Minibinder mutants against a phosphotransferase EIIB protein

The target is the phosphotransferase system EIIB component type 2/3 domain-containing protein.

Target sequence: MRKIRVLVACGGGIATSTFAAEEIAKIAKSIDVPVDIIKHPLADVQAIGKEFDVCFVTSKYSRDIGCEVVSVGGLITGLDEEGATNKIKDALGRANERVNQQS

Starting binder sequence: SRRLLREFLRRAHKILENVDVDELADKMIELGEEMARKAESSGEQRSLFSDMVNRIRAAQAQGGHDMDDRILDVVIEHSRMAKAMYEAMQ

Folding the sequences together gives this model.
Amino acid sequence: MRKIRVLVACGGGIATSTFAAEEIAKIAKSIDVPVDIIKHPLADVQAIGKEFDVCFVTSKYSRDIGCEVVSVGGLITGLDEEGATNKIKDALGRANERVNQQS
Amino acid sequence: SRRLLREFLRRAHKILENVDVDELADKMIELGEEMARKAESSGEQRSLFSDMVNRIRAAQAQGGHDMDDRILDVVIEHSRMAKAMYEAMQ
């Protein structure tokens, strides 16, 4: 079993990016999925996306980066925290299944 | 008004959810200009929406490989400020 490599590529400045990473870490802990979370600008994700198991962004992002991309704007704006939390749980679960249950 | 902030938040959320980052700026400018026109009795709300539009336009004018990051920064920051205003009016 290895940690899930999580890319967080959101705008909103350092405070918002840190908030997103912290919330995703809390959610991962709540479902017992160990994670390594790395923050990068959206400008970088196409170059490095294949190094990660899942990427969380704050808007719809359609380009292929080499891993699953999930929009979590609801978490960041506070408008649909429950919906965003469920999306994060599902995405982390899928990534964990791909990484740790494909052997 | 409280209703106007709620309308902005609902529509901004839909844009973030459904509009690709490549088209985010134009959609948010359109929304911000509409909201600023509707903020007739609140200089604070009008300034919020106008500042968002002005900063998105500035990011477009600057360009660069990180333009989308800067546009997202503005949108998220102003959405959170609008939410704080909305909640303070309860």

All structures and binding effects described here are computed, not measured.

What does L9M do in the binder's first helix, where L9 rests against target L79? Computed binding goes up, and this mutant becomes the baseline. M9 still meets L79, while binder H13 now reaches target D80, and binder S79 and R80 settle against target T77. The flexible, unbranched methionine may let the surrounding surfaces fit more closely.

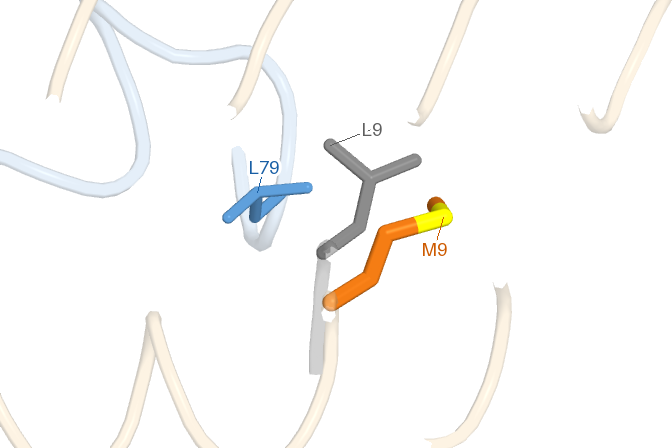
L9M beside target L79, with the old side chain gray, the new one orange and the target blue. Only one of the repeated predictions is pictured each time, with dashes for its possible hydrogen bonds; the text follows the consensus of the predictions, so the two can differ.

Binder D68, in the fourth helix, only grazes target L42 and R63, so does D68N matter? Predicted affinity is higher, and the mutation is kept. N68 stays just as peripheral, but packing is added elsewhere, including binder V21 against target S59 and binder K83 against target L79. Removing a negative charge may contribute, though the local contacts do not explain the gain.

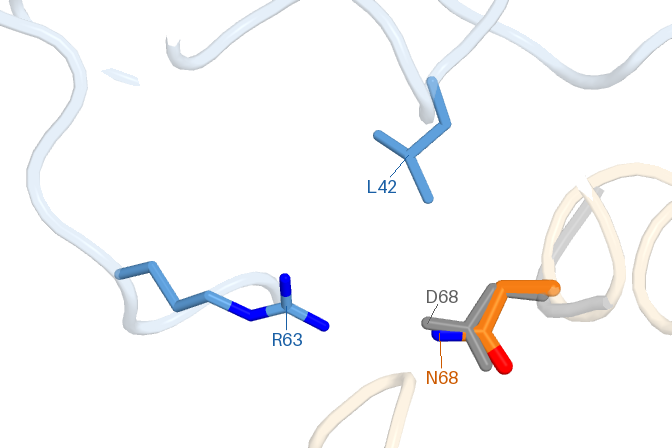
D68N with target L42 and R63.

What happens with I76W, where the binder's fourth helix lies against target T58 and I76? The mutant is predicted to bind more weakly and is set aside. W76 touches target T16 and I76. Some contacts form elsewhere, but binder S79 and R80 leave target T77, and R80 loses its hydrogen bond to the target I76 backbone. The large ring probably fits this spot poorly.

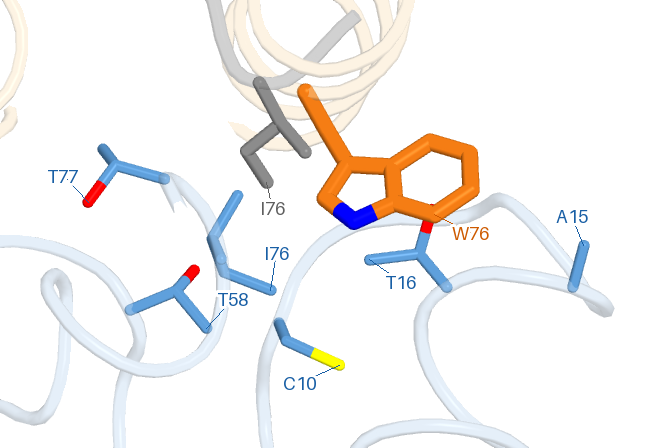
Binder I76W among target C10, A15, T16, T58, I76 and T77.

How does H13L fare, replacing a first-helix histidine that contacts target L79 and D80? It is expected to help, and it joins the baseline. L13 keeps both partners. Binder L72 gains packing against target G11 and T58, and binder K83 trades its contact with target L79 for a hydrogen bond to the G78 backbone. Nonpolar leucine plausibly suits target L79 better than the polar histidine ring does.

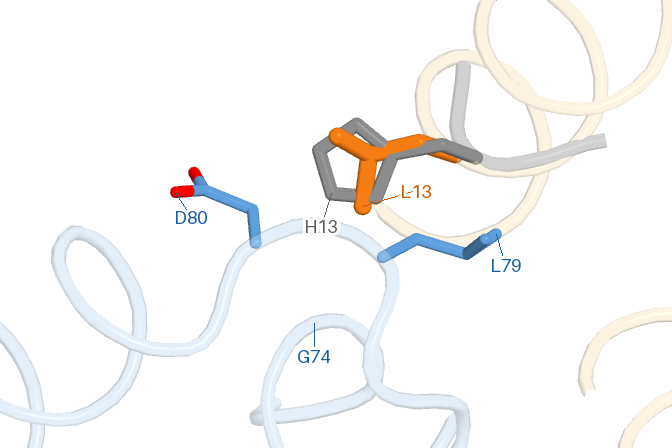
H13L with target G74, L79 and D80.

Binder D22, in the second helix, forms a salt bridge with target R63, so what follows from D22E? Computed binding is about the same, and D22 stays. The longer E22 has no stable partner on the target, which suggests that the salt bridge contributes little.

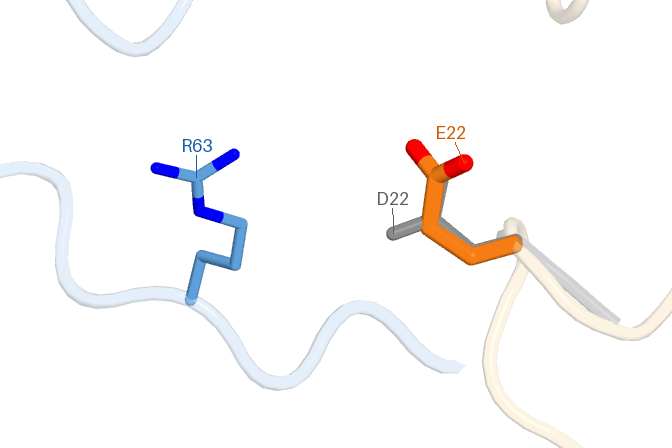
D22E beside target R63.

What if M9L now puts leucine back where binder M9 touches target L79? Predicted affinity is far lower, so methionine remains. L9 still reaches L79, but binder L13 parts from target D80, binder L72 leaves target G11, and binder K83 loses its hydrogen bond to target G78. Swaps in both directions suggest that methionine supports the fit well beyond its own contact.

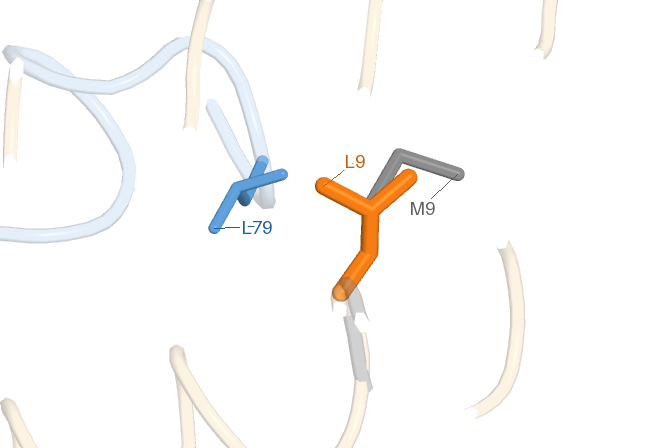
M9L beside target L79.

How does I76Q compare with the binder isoleucine nestled against target T58 and I76? It is less likely to bind, by the model, and is dropped. Q76 nevertheless hydrogen bonds to target T58 and the C10 backbone, and touches target T58, I76 and T77. Those bonds may not repay the cost of taking an amide out of water. Together with the tryptophan mutant, this points to a preference for a moderately sized nonpolar side chain.

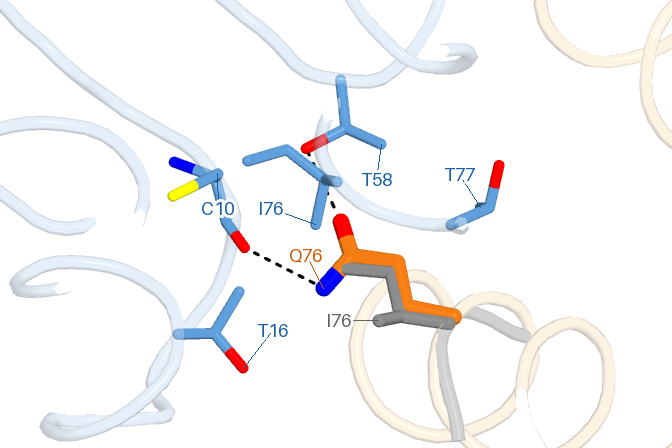
Binder I76Q among target C10, T16, T58, I76 and T77.

Binder D69, in the fourth helix, sits against target G11, G12, P41 and L42 and hydrogen bonds to the backbone of L42 and A43. What does D69L do? Computed binding goes down sharply, and the baseline keeps D69. L69 touches only target L42, and binder V19 and V21 lose their contacts with target S59. Leucine cannot accept hydrogen bonds from backbone amides, so the mutation probably removes an anchor.

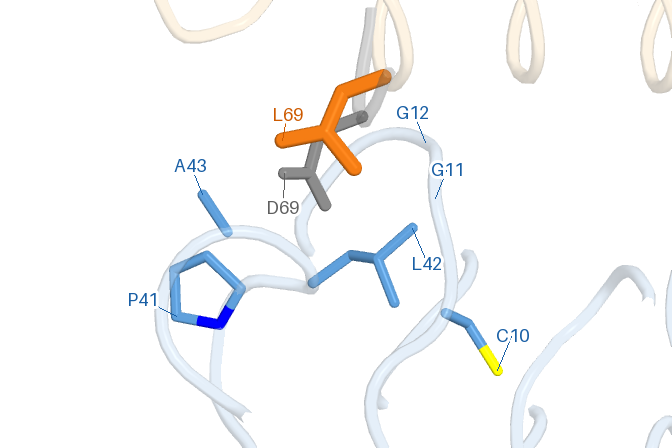
D69L among target C10, G11, G12, P41, L42 and A43.

What about H65R, in a binder loop where histidine leans on target A43? Predicted affinity is essentially unchanged, and the mutation is not adopted. R65 hydrogen bonds to the A43 backbone and forms a salt bridge with target D44. The cost of immobilizing a long, well-hydrated side chain may cancel those gains.

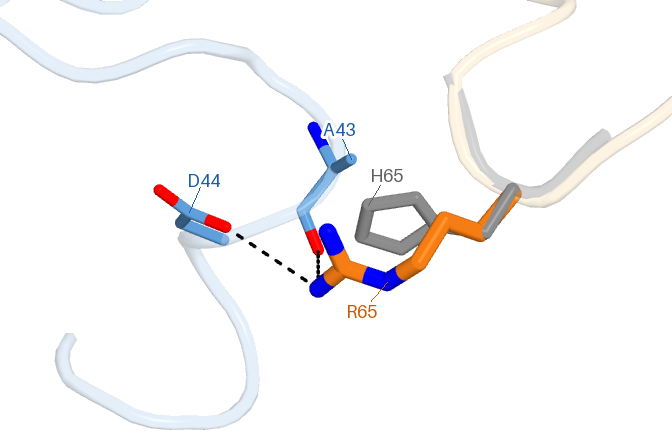
H65R with target A43 and D44.

Binder L72 meets target G11 and T58 from the fourth helix, so how does L72F perform? The mutant is predicted to bind about as tightly, and leucine stays. The ring spreads across target C10, G11, L42, V57, T58 and S59, but binder V19 loses its backbone hydrogen bond to S59, and binder V21 loses packing against L42 and S59. Gains and losses appear to balance.

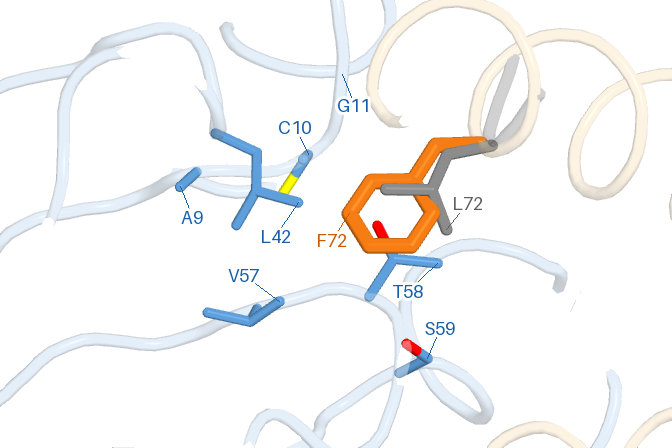
L72F among target A9, C10, G11, L42, V57, T58 and S59.

What is the effect of D66L, at a binder loop position that just brushes target A43? Computed binding holds steady, as does the baseline. L66 only skims target P41 and A43, probably burying too little nonpolar surface to matter.

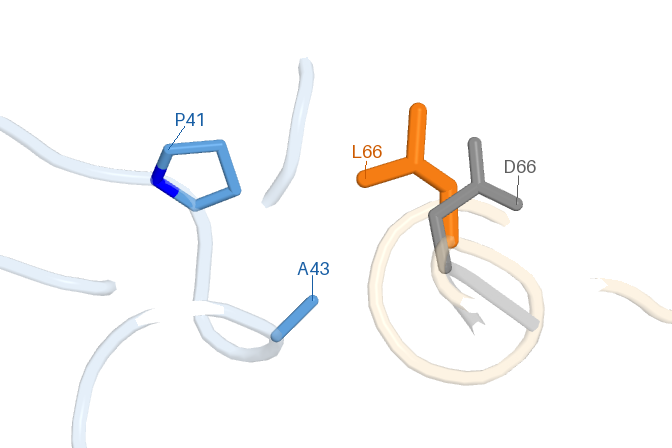
D66L with target P41 and A43.

How does L13I affect the first helix, where binder L13 touches target L79 and D80? It is expected neither to help nor to hurt, so L13 is retained. I13 keeps the L79 contact but not D80, and binder I76 picks up target T16. Either aliphatic shape seems adequate beside L79.

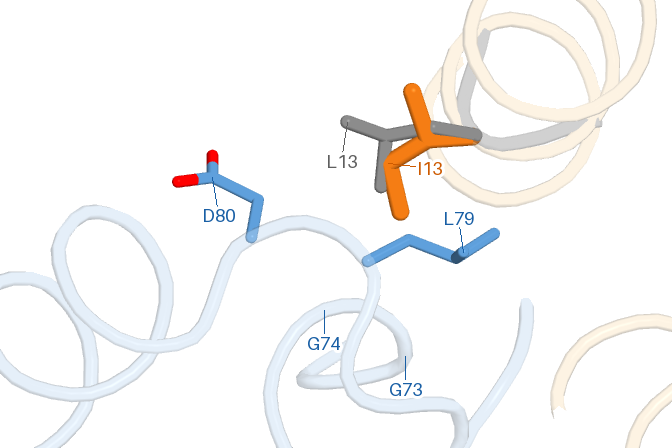
L13I with target G73, G74, L79 and D80.

Binder S79, in the fourth helix, rests on target T77, so what comes of S79T? Predicted affinity is similar, and serine stays. T79 meets the same threonine. Binder K83 exchanges its hydrogen bond to target G78 for contact with target L79, and binder L13 leaves target D80. The added methyl group seems to be accommodated without net benefit.

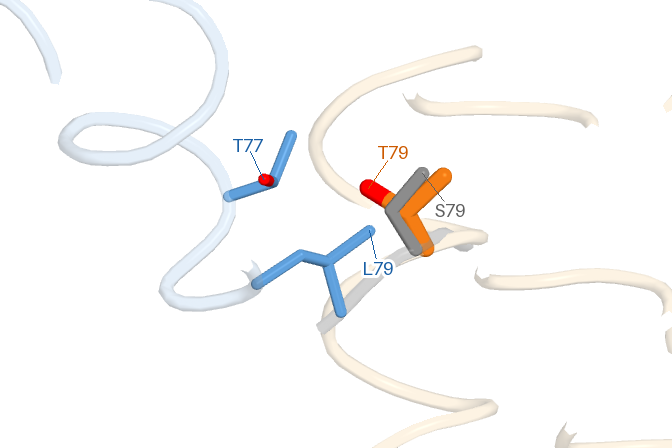
Binder S79T with target T77 and L79.

What does D26P do at a second-helix position with no lasting target contact? The mutant is about as likely to bind, by the model, and is not carried forward. P26 also stays clear of the target. Proline can disrupt a helix, but any effect here apparently matters little to the interface.

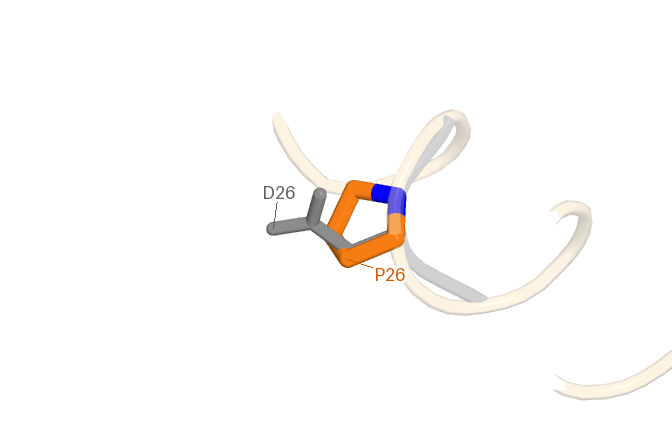
D26P, with no target residue close enough to draw.

Binder K83, in the fourth helix, lies against target G78 and hydrogen bonds to its backbone. How does K83N fare? It is predicted to bind far more weakly, so lysine is kept. N83 touches target L79 instead, and binder D73 loses its hydrogen bonds to the backbone of target G12 and G13. Asparagine may be too short to hold G78, loosening the fit further along the helix.

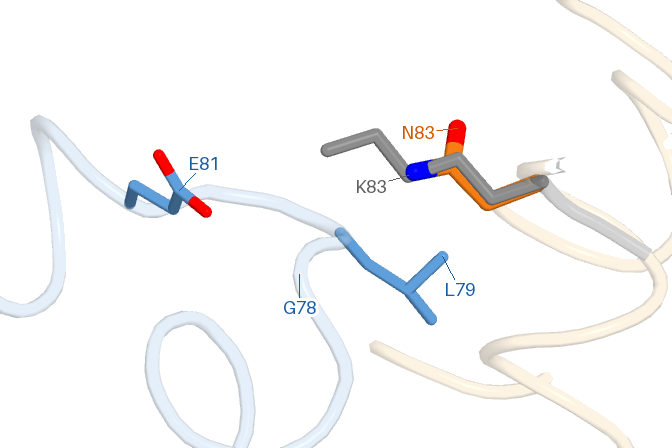
K83N with target G78, L79 and E81.

What about M89Q, where the binder's fourth helix has no persistent target contact? Computed binding stays level, and the baseline stands. Q89 finds no partner either, which probably explains the indifference.

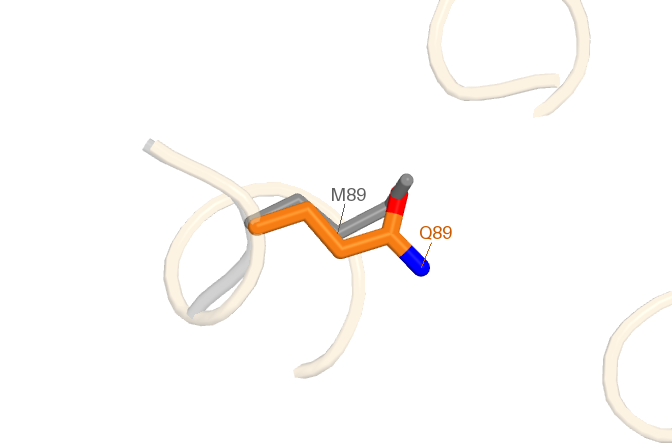
M89Q, with no target residue near enough to show.

Which design is best overall? It combines L9M, H13L and D68N, and its predicted affinity is far higher than that of the start, with a confidently modelled interface.

Final binder sequence: SRRLLREFMRRALKILENVDVDELADKMIELGEEMARKAESSGEQRSLFSDMVNRIRAAQAQGGHDMNDRILDVVIEHSRMAKAMYEAMQ

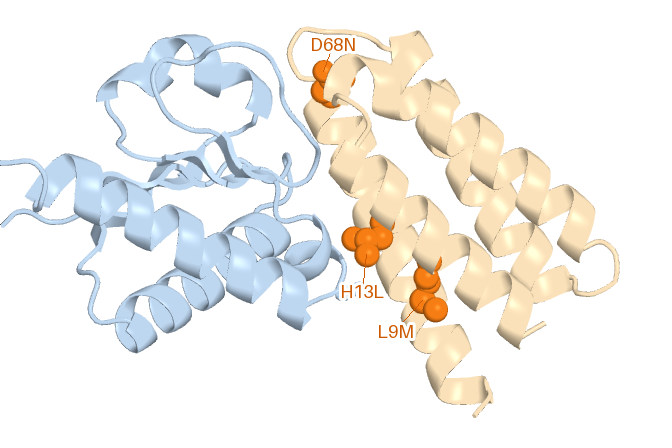
The final complex, with the target pale blue, the binder pale orange and the side chains changed by L9M, H13L and D68N as orange spheres.

So what does this target want from a binder? The predictions favor polar side chains on the fourth helix that reach the target's backbone, especially aspartate at 69 for target L42 and A43, and lysine at 83 for target G78. Binder D73 and R80 make similar bonds, and binder L16, V19, D20 and V21 hold target S59 through S62, though none of these is tested by mutation.

For packing, the predictions favor methionine at binder position 9 and leucine or isoleucine at 13, both against target L79, along with isoleucine at 76 and leucine or phenylalanine at 72. They prefer asparagine to aspartate at 68, while salt bridges from 22 or 65 add little. They argue against leucine at 9 or 69, asparagine at 83, and bulky tryptophan or polar glutamine at 76.